# Sequence variants of a nanobody directed against a snake cystatin

The starting design was a 124-residue nanobody (VHH) that could not be placed reliably on its target, the cystatin domain of cystatin from *Cryptophis nigrescens*. All structures and changes in binding described here were computed from modelled interfaces, and none was measured.

Target sequence: GGLSPRSVTDPDVREAAEFAVQEYNALSANAYYYKQLRIVEAQSQVVAGAKYYLTMELMKTKCAKTTGKPKVYKEIQNCELPPKAQQEKLTCRFQVWSRPW

Starting nanobody: QVQLVESGGGLVQPGGSLRLSCAASGFTFSEYFMNWVRQPPGKGLEWVSAIDPDGSDTYYADSVEGRFTIIRDNDKKMVYLQMTSLKTEDTAVYYCARVLFLIFLPDGYAIKPEGQGTQVTVSS

Predicted complex (target, then binder):
């Protein structure tokens, strides 16, 4: 289609991915935080700003969601992973709209 | 504060049509993906449709694709769901909902409704 491939190391791609991880955890009913393992693929489209299409692998962590302050991206990424036998990988597709203004 | 007010539901026969409306206020409407979700009797919420902040792309659950059309009017801060070829399994309370980004998951995704919803009943 009309999508442009992007490097997963581009700063704006990484920023969109951080946002997606935080919002996924905020909206998900899962009892535990899922952290980013890697960005599998990234594409973008020029619209009124930029729209990012991200395929990402997330992993369930040992950090339970509590009634306290929700964790931000850096805190989520610091969460420990469970033992390998209990690891649950989740592949997610995100569409993130970054406004120009 | 944030308000999403759904309307336009009713009783229709199978094969009929309805148009649902969602009036939004209290937030910057044009920044959000808007969604329709529904709750069938005795079941959980299921995602129905979504539309990009500027209206450029639309998305539909397999069960409604080809029969439902989502439309937004950013000037009026309105979202609509045009439903045609209605089936008894479309019977549900319909809610509109907002998100800053859209996530597609293998086993579905629950979007939290903020309004009271509007009842659609499809029965002969």
């Amino acid at each position: 289609g009309g999508l442009s491939p992007r490097s997963v190391t581009d700063p704006d791609v990484r920023e969109a991915a951080e946002f997606a991880v935080q919002e996924y955890n905020a909206l998900s009913a899962n009892a535990y935080y899922y952290k980013q393992l890697r960005i599998v693929e990234a594409q973008s489209q020029v619209v009124a700003g930029a729209k990012y299409y991200l395929t990402m692998e997330l992993m369930k962590t040992k950090c339970a969601k509590t009634t306290g302050k929700p964790k931000v991206y850096k805190e989520i990424q610091n969460c420990e992973l469970p033992p390998k036998a209990q690891q649950e990988k989740l592949t997610c597709r995100f569409q993130v709209w970054s406004r120009p203004w | 504060q944030v308000q999403l007010v759904e309307s336009g539901g009713g009783l229709v026969q199978p094969g009929g049509s309805l148009r649902l409306s969602c009036a939004a206020s209290g937030f910057t409407f044009s920044e959000y993906f808007m969604n329709w979700v529904r709750q069938p009797p005795g079941k959980g919420l299921e995602w129905v449709s979504a539309i990009d902040p500027d209206g450029s792309d639309t998305y539909y659950a397999d069960s409604v694709e080809g029969r439902f059309t989502i439309i937004r009017d950013n000037d009026k801060k309105m979202v609509y769901l045009q439903m045609t070829s209605l089936k008894t399994e479309d019977t549900a309370v319909y809610y509109c909902a907002r998100v800053l980004f859209l996530i597609f998951l293998p086993d579905g995704y629950a979007i939290k409704p903020e309004g009271q919803g509007t009842q659609v009943t499809v029965s002969s």

Residues are numbered sequentially along each chain, not by an antibody scheme, and belong to the nanobody unless assigned to the target. Each variant was made from, and compared with, the parent sequence, meaning the best design up to that point.

## 1. L100R

L100R, in the third complementarity-determining region (CDR3), left the ranking about the same and was not retained. Neither the hydrophobic leucine nor the charged arginine gave a dependable binding geometry, so there were no contacts to interpret.

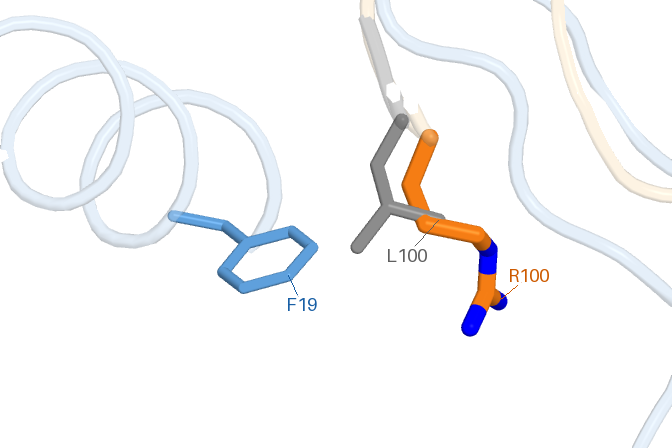
L100R is shown with target Phe19, with the old side chain in gray, the new one in orange and the target in blue. Here and below, any dashes link polar atoms that lie close in one sampled model; some don't hold up in repeat predictions, and the text doesn't count them.

## 2. L100R/F101V/G108N

The triple replacement L100R/F101V/G108N ranked far higher and became the parent sequence. The previously unplaced nanobody now had a defined position. Val101 lay against Phe19, Ala20 and Glu23 of the target helix and Phe94 and Val96 of a target strand. Arg100 met target Phe19 and Glu23, while Asn108 only grazed target Ser28, Ala29 and Asn30. A compact valine may fit between helix and strand where phenylalanine cannot, but its effect was not separated from those of the accompanying replacements.

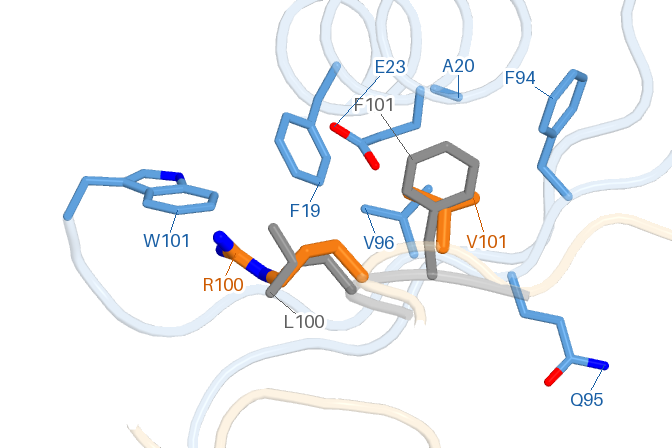
F101V and L100R are shown with target Phe19, Ala20, Glu23, Phe94, Gln95, Val96 and Trp101.

## 3. F104Y

F104Y was predicted to destabilize the complex and was dropped. Phe104 had formed a main-chain hydrogen bond with target Arg93 and rested against target Gln95. Tyrosine kept both interactions, adding a hydrogen bond to that glutamine and packing against the arginine. Elsewhere, Pro106 and Lys112 gained contacts, while Leu102 no longer packed against target Gln95. These changes, mostly gains, did not explain the result.

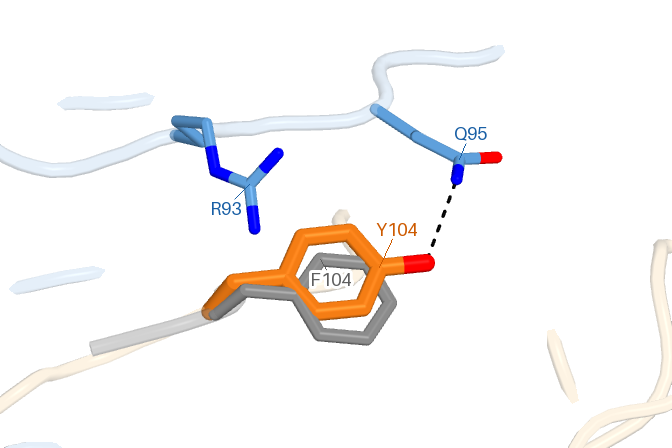
F104Y is shown with target Arg93 and Gln95.

## 4. P53V

The CDR2 variant P53V ranked lower, and proline was kept. Both side chains lay against target Trp97. Val99 lost target Leu27, Arg100 exchanged target Glu23 for Trp101, and Pro106 reached target Leu90. Since valine preserved the local contact, proline may have mattered for the way its ring restricts the loop backbone.

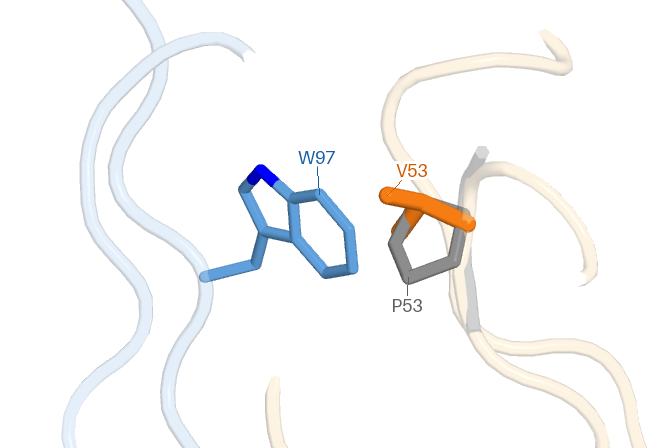
P53V is shown beside target Trp97.

## 5. R100L

R100L, which restored the starting residue, was expected to give a stronger binder and was carried forward. Leucine touched target Phe19 and Glu23, as arginine had. Phe104 gained packing against target Arg93 and Leu105 against target Leu90, while Tyr109 lost target Leu27. Arginine had formed no salt bridge with the glutamate, so leucine plausibly covered the same partly aromatic surface without the cost of shielding a charge from water.

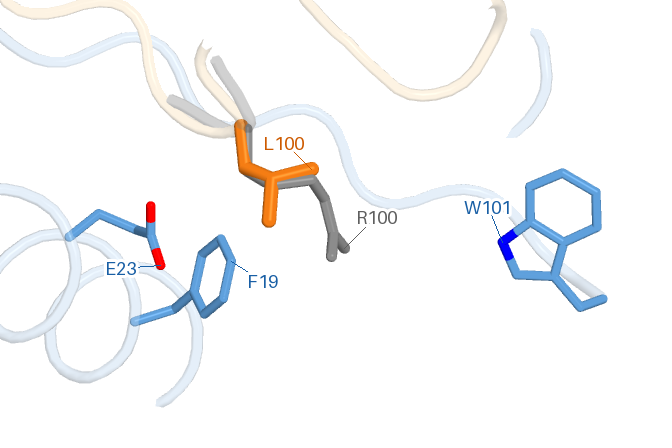
R100L is shown with target Phe19, Glu23 and Trp101.

## 6. L100R/L102Y/L105I

L100R/L102Y/L105I ranked far lower and was discarded. In the parent sequence, Leu100 contacted the target helix, Leu102 paired its backbone with target Gln95, and Leu105 touched target Tyr24, Leu90 and Cys92. The variant could no longer be positioned with confidence. Arg100 had earlier been compatible with a defined complex, which suggested a role for L102Y, L105I or the combination, but none was isolated as the cause.

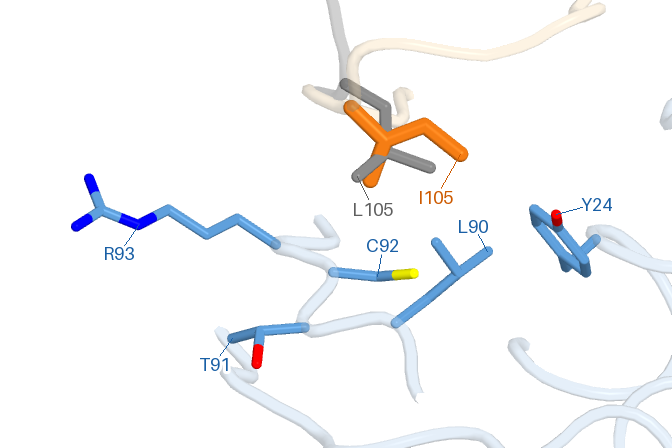
L105I is shown with target Tyr24, Leu90, Thr91, Cys92 and Arg93.

## 7. Y109F

Y109F had little effect on the predicted stability of the complex, and the parent sequence stood. Tyrosine had rested on target Ser28, whereas phenylalanine lay on target Leu27. Pro106 gained target Leu90, and Phe104 lost its packing against target Arg93. The tyrosine hydroxyl thus appeared dispensable at this end of the target helix.

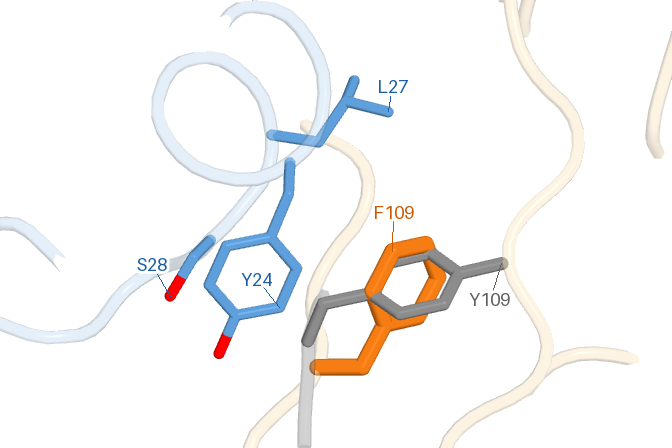
Y109F is shown with target Tyr24, Leu27 and Ser28.

## 8. P53E

P53E was predicted to destabilize the complex severely and was not kept. Proline had sat against target Trp97, but with glutamate the nanobody had no reliable placement. A flexible, charged side chain was probably a poor partner for the indole ring, and it may also have been repelled by the nanobody's own Asp52 and Asp54.

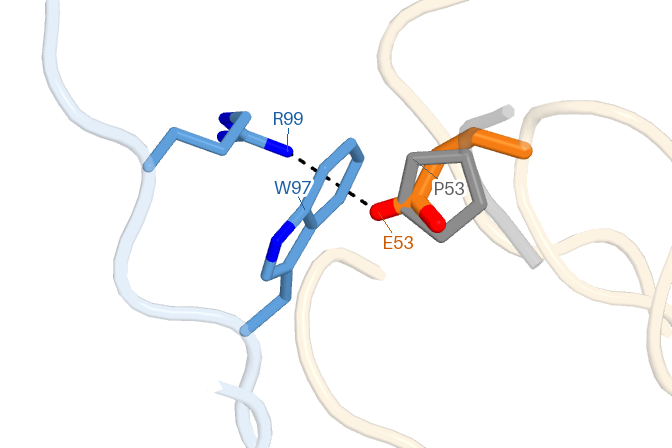
P53E is shown with target Trp97 and Arg99.

## 9. F104L

F104L ranked level with the parent sequence, which was retained. Leucine preserved the backbone hydrogen bond to target Arg93 and the contact with target Gln95, though not the packing against the arginine. Nearby contacts were redistributed: Leu105 left target Leu90 and Cys92 for Arg93, Ile103 reached target Leu27, and Leu100 lost target Phe19. An aromatic ring therefore seemed unnecessary at position 104 in this background.

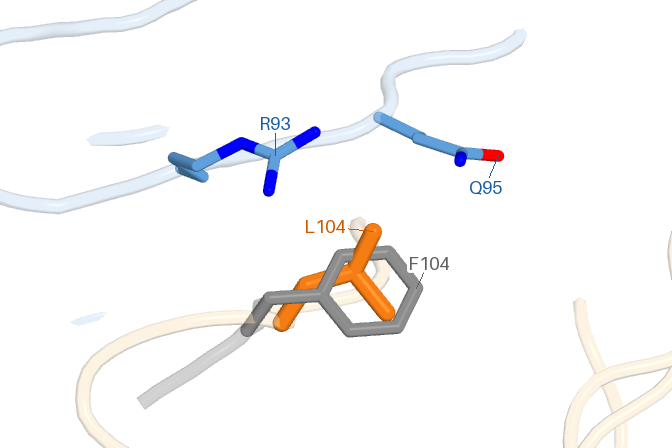
F104L is shown with target Arg93 and Gln95.

## 10. I103N

With I103N, the nanobody was expected to bind about as well as before, and the replacement was not adopted. Asparagine contacted target Tyr24 and Phe94, as isoleucine had. Gains elsewhere, including a hydrogen bond from Glu31 to target Trp101, accompanied lost packing by Phe33 and Leu102. Despite its aromatic neighbours, this position apparently tolerated a polar side chain of modest size.

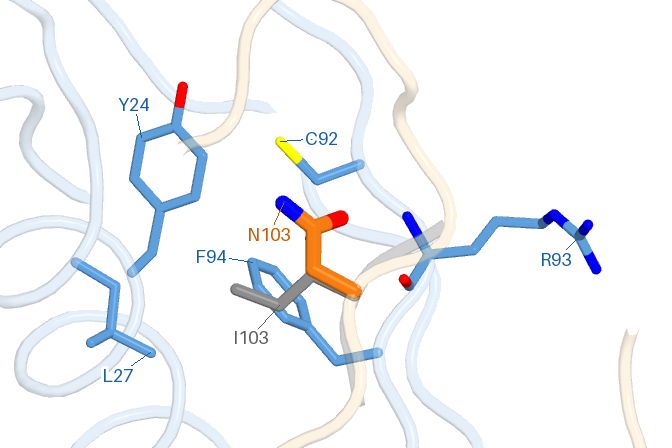
I103N is shown with target Tyr24, Leu27, Cys92, Arg93 and Phe94.

## 11. S56W

S56W made no appreciable difference to the ranking, so serine remained. Ser56 had only brushed target Trp97, and tryptophan found no persistent contact. Glu31 gained a salt bridge with target Arg99, while Leu100 and Phe104 each lost some packing. The large ring probably lay outside the interface, where its extra surface offered little.

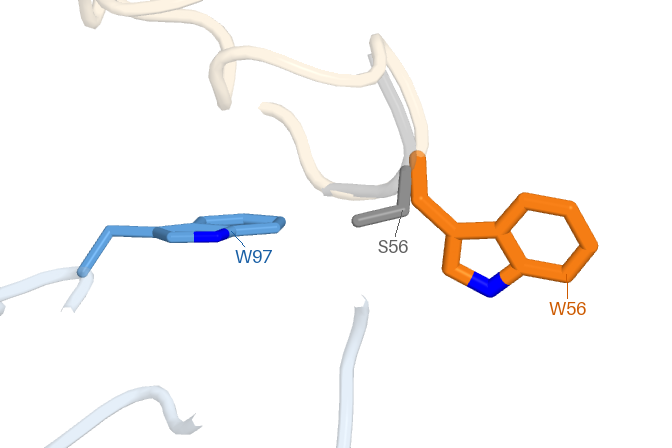
S56W is shown with target Trp97.

## 12. I103F

I103F was expected to be a weaker binder and was set aside. Phenylalanine kept the contacts with target Tyr24 and Phe94 and extended to Leu27, and Pro106 and Ala110 also gained contacts. However, Phe104 lost its packing against target Arg93, and Leu105 parted from target Leu90 and Cys92. Given that asparagine was tolerated, the likely problem was bulk, with the ring displacing the adjoining residues along the target strand.

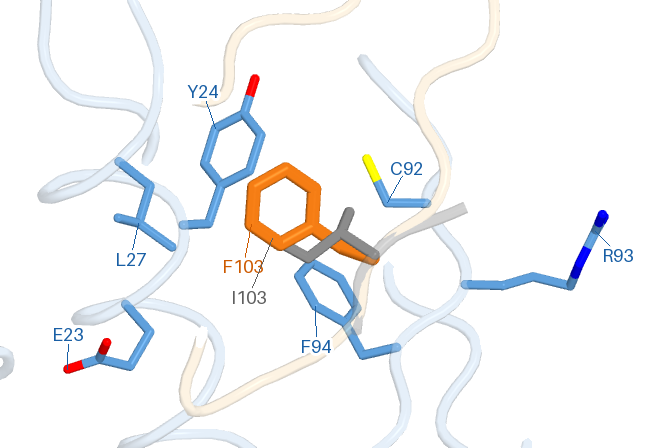
I103F is shown with target Glu23, Tyr24, Leu27, Cys92, Arg93 and Phe94.

## 13. L105P

L105P was predicted to stabilize the complex greatly and entered the parent sequence. Leucine had contacted target Tyr24, Leu90 and Cys92, whereas proline made only a glancing contact with target Thr91. Further along the loop, Ala110 gained a main-chain hydrogen bond with target Leu27. Direct packing could not account for the improvement. Proline, next to the existing Pro106, may instead have held CDR3 in a bend suited to the target.

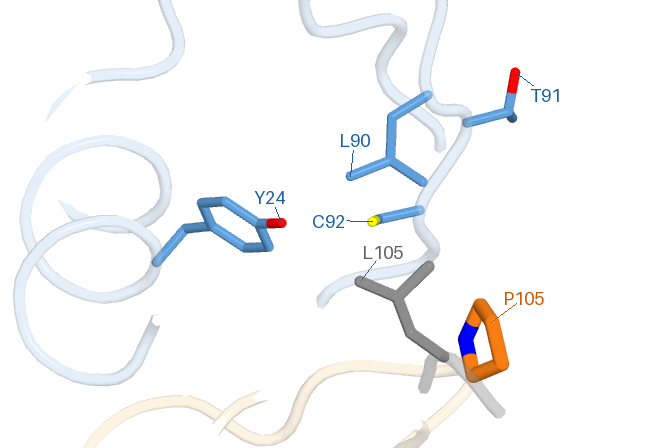
L105P is shown with target Tyr24, Leu90, Thr91 and Cys92.

## 14. F104V

F104V ranked far below the new parent sequence and was rejected. Valine kept the backbone pairing with target Arg93 but packed against target Gln95 instead of the arginine. Leu102 lost its packing on that glutamine, and the bond from Ala110 to target Leu27 disappeared, although Asn108 gained contacts with target Tyr24 and Cys92. Leucine had been tolerated here, albeit before L105P, so valine's shorter reach or β-branching may have been responsible.

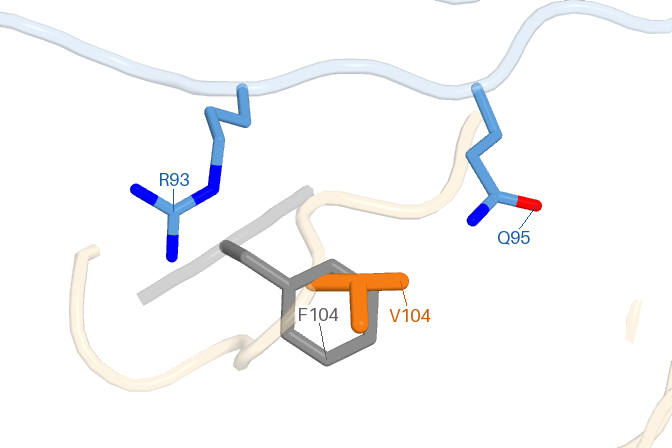
F104V is shown with target Arg93 and Gln95.

## 15. L100N

Weaker binding was predicted for L100N, and leucine stayed. Asparagine still touched target Phe19 and gained a backbone hydrogen bond with target Trp97, but it lost target Glu23. Glu31, Asn108 and Ile111 made new contacts, while Leu102 lost its packing against target Gln95. Together with the arginine comparison, this suggested that nonpolar coverage of the target helix was worth more here than added polarity.

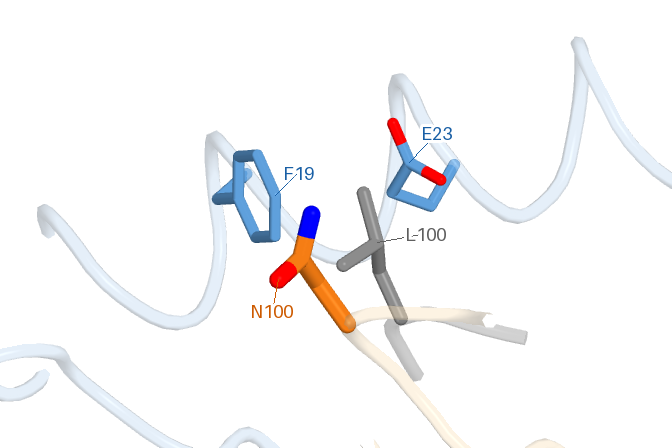
L100N is shown with target Phe19 and Glu23.

## 16. P53T

P53T ranked lower and was not carried forward. Threonine maintained the contact with target Trp97, but the flanking Asp52 and Asp54 both lost theirs, and Tyr59 lost a hydrogen bond to target Lys51. New contacts from Glu31 and Ala110 evidently did not compensate. As with valine and glutamate, the result was consistent with proline organizing CDR2 against the target.

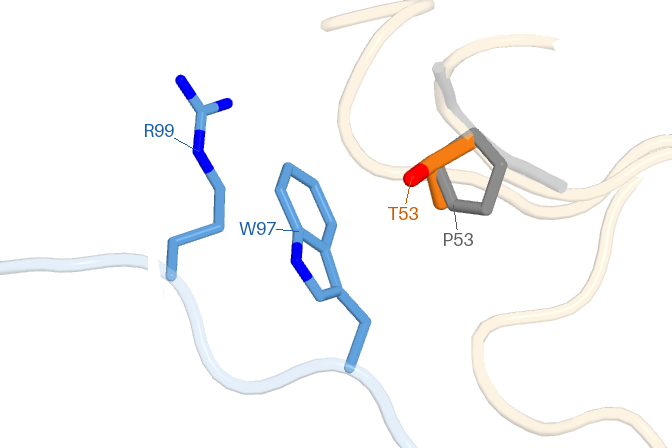
P53T is shown with target Trp97 and Arg99.

## 17. D54W

D54W ranked slightly higher and was adopted. Aspartate had touched only target Trp97, whereas tryptophan also reached target Val47 and Lys51. Glu31 gained a salt bridge with target Arg99, and Asp52 lost its contact with target Trp97. The small benefit may have come from the indole covering more nonpolar surface, including the aliphatic part of the lysine.

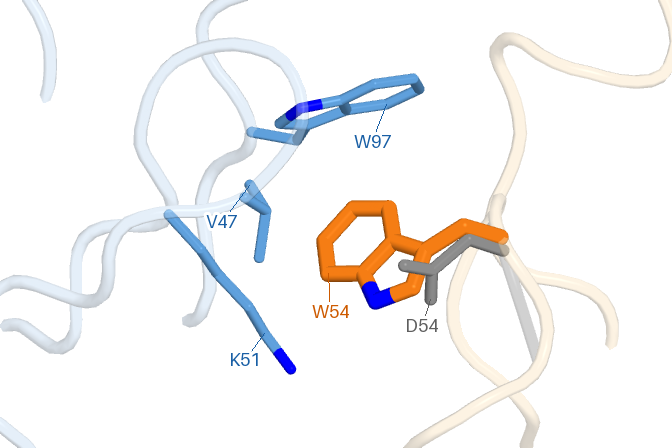
D54W is shown with target Val47, Lys51 and Trp97.

## Final design and interface preferences

The best design overall was variant 17, which carried D54W/F101V/L105P/G108N relative to the starting nanobody. It ranked far higher than the start, and its interface was predicted with confidence.

Final nanobody: QVQLVESGGGLVQPGGSLRLSCAASGFTFSEYFMNWVRQPPGKGLEWVSAIDPWGSDTYYADSVEGRFTIIRDNDKKMVYLQMTSLKTEDTAVYYCARVLVLIFPPDNYAIKPEGQGTQVTVSS

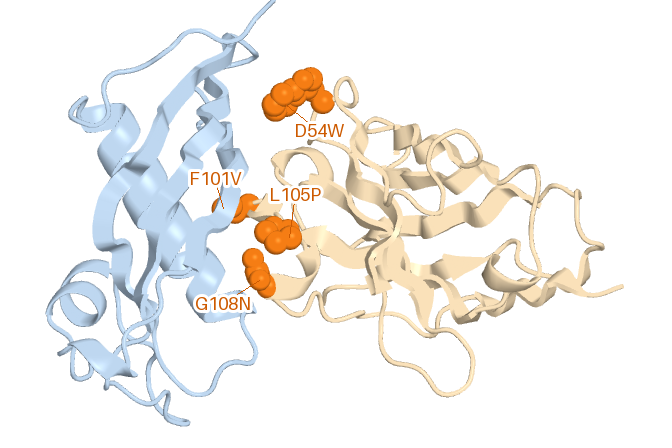
The whole final complex is shown with the target in pale blue, the nanobody in pale orange and the side chains that differ from the start as orange spheres.

The predictions favored a CDR3 that paired with a target strand while covering the adjacent helix. Leu102 and Phe104 formed backbone hydrogen bonds with target Gln95 and Arg93, and Val101 and Ile103 bridged strand and helix. Val99, Tyr109 and Ala110 gathered around target Leu27, while Asn108 met target Tyr24 and Cys92. The preferred side chains were a nonpolar leucine at 100, a residue of modest size at 103, phenylalanine at 104 (or leucine, in the background tested) and proline at 105. A small hydrophobic residue at 101 also appeared suitable, although it was never tested alone.

In CDR2, the models favored proline at 53 against target Trp97 and, slightly, tryptophan at 54. Polar contacts completed the interface: Asp52 and Asp57 formed salt bridges with target Lys51, Tyr59 hydrogen-bonded to target Lys51 and Gln95, and Glu31 of CDR1 paired with target Arg99.

The predictions disfavored arginine or asparagine at 100, a bulky ring at 103, tyrosine or valine at 104, the L100R/L102Y/L105I combination and every tested replacement of Pro53. Added contacts alone were a poor guide, and side-chain fit and loop shape appeared to matter more.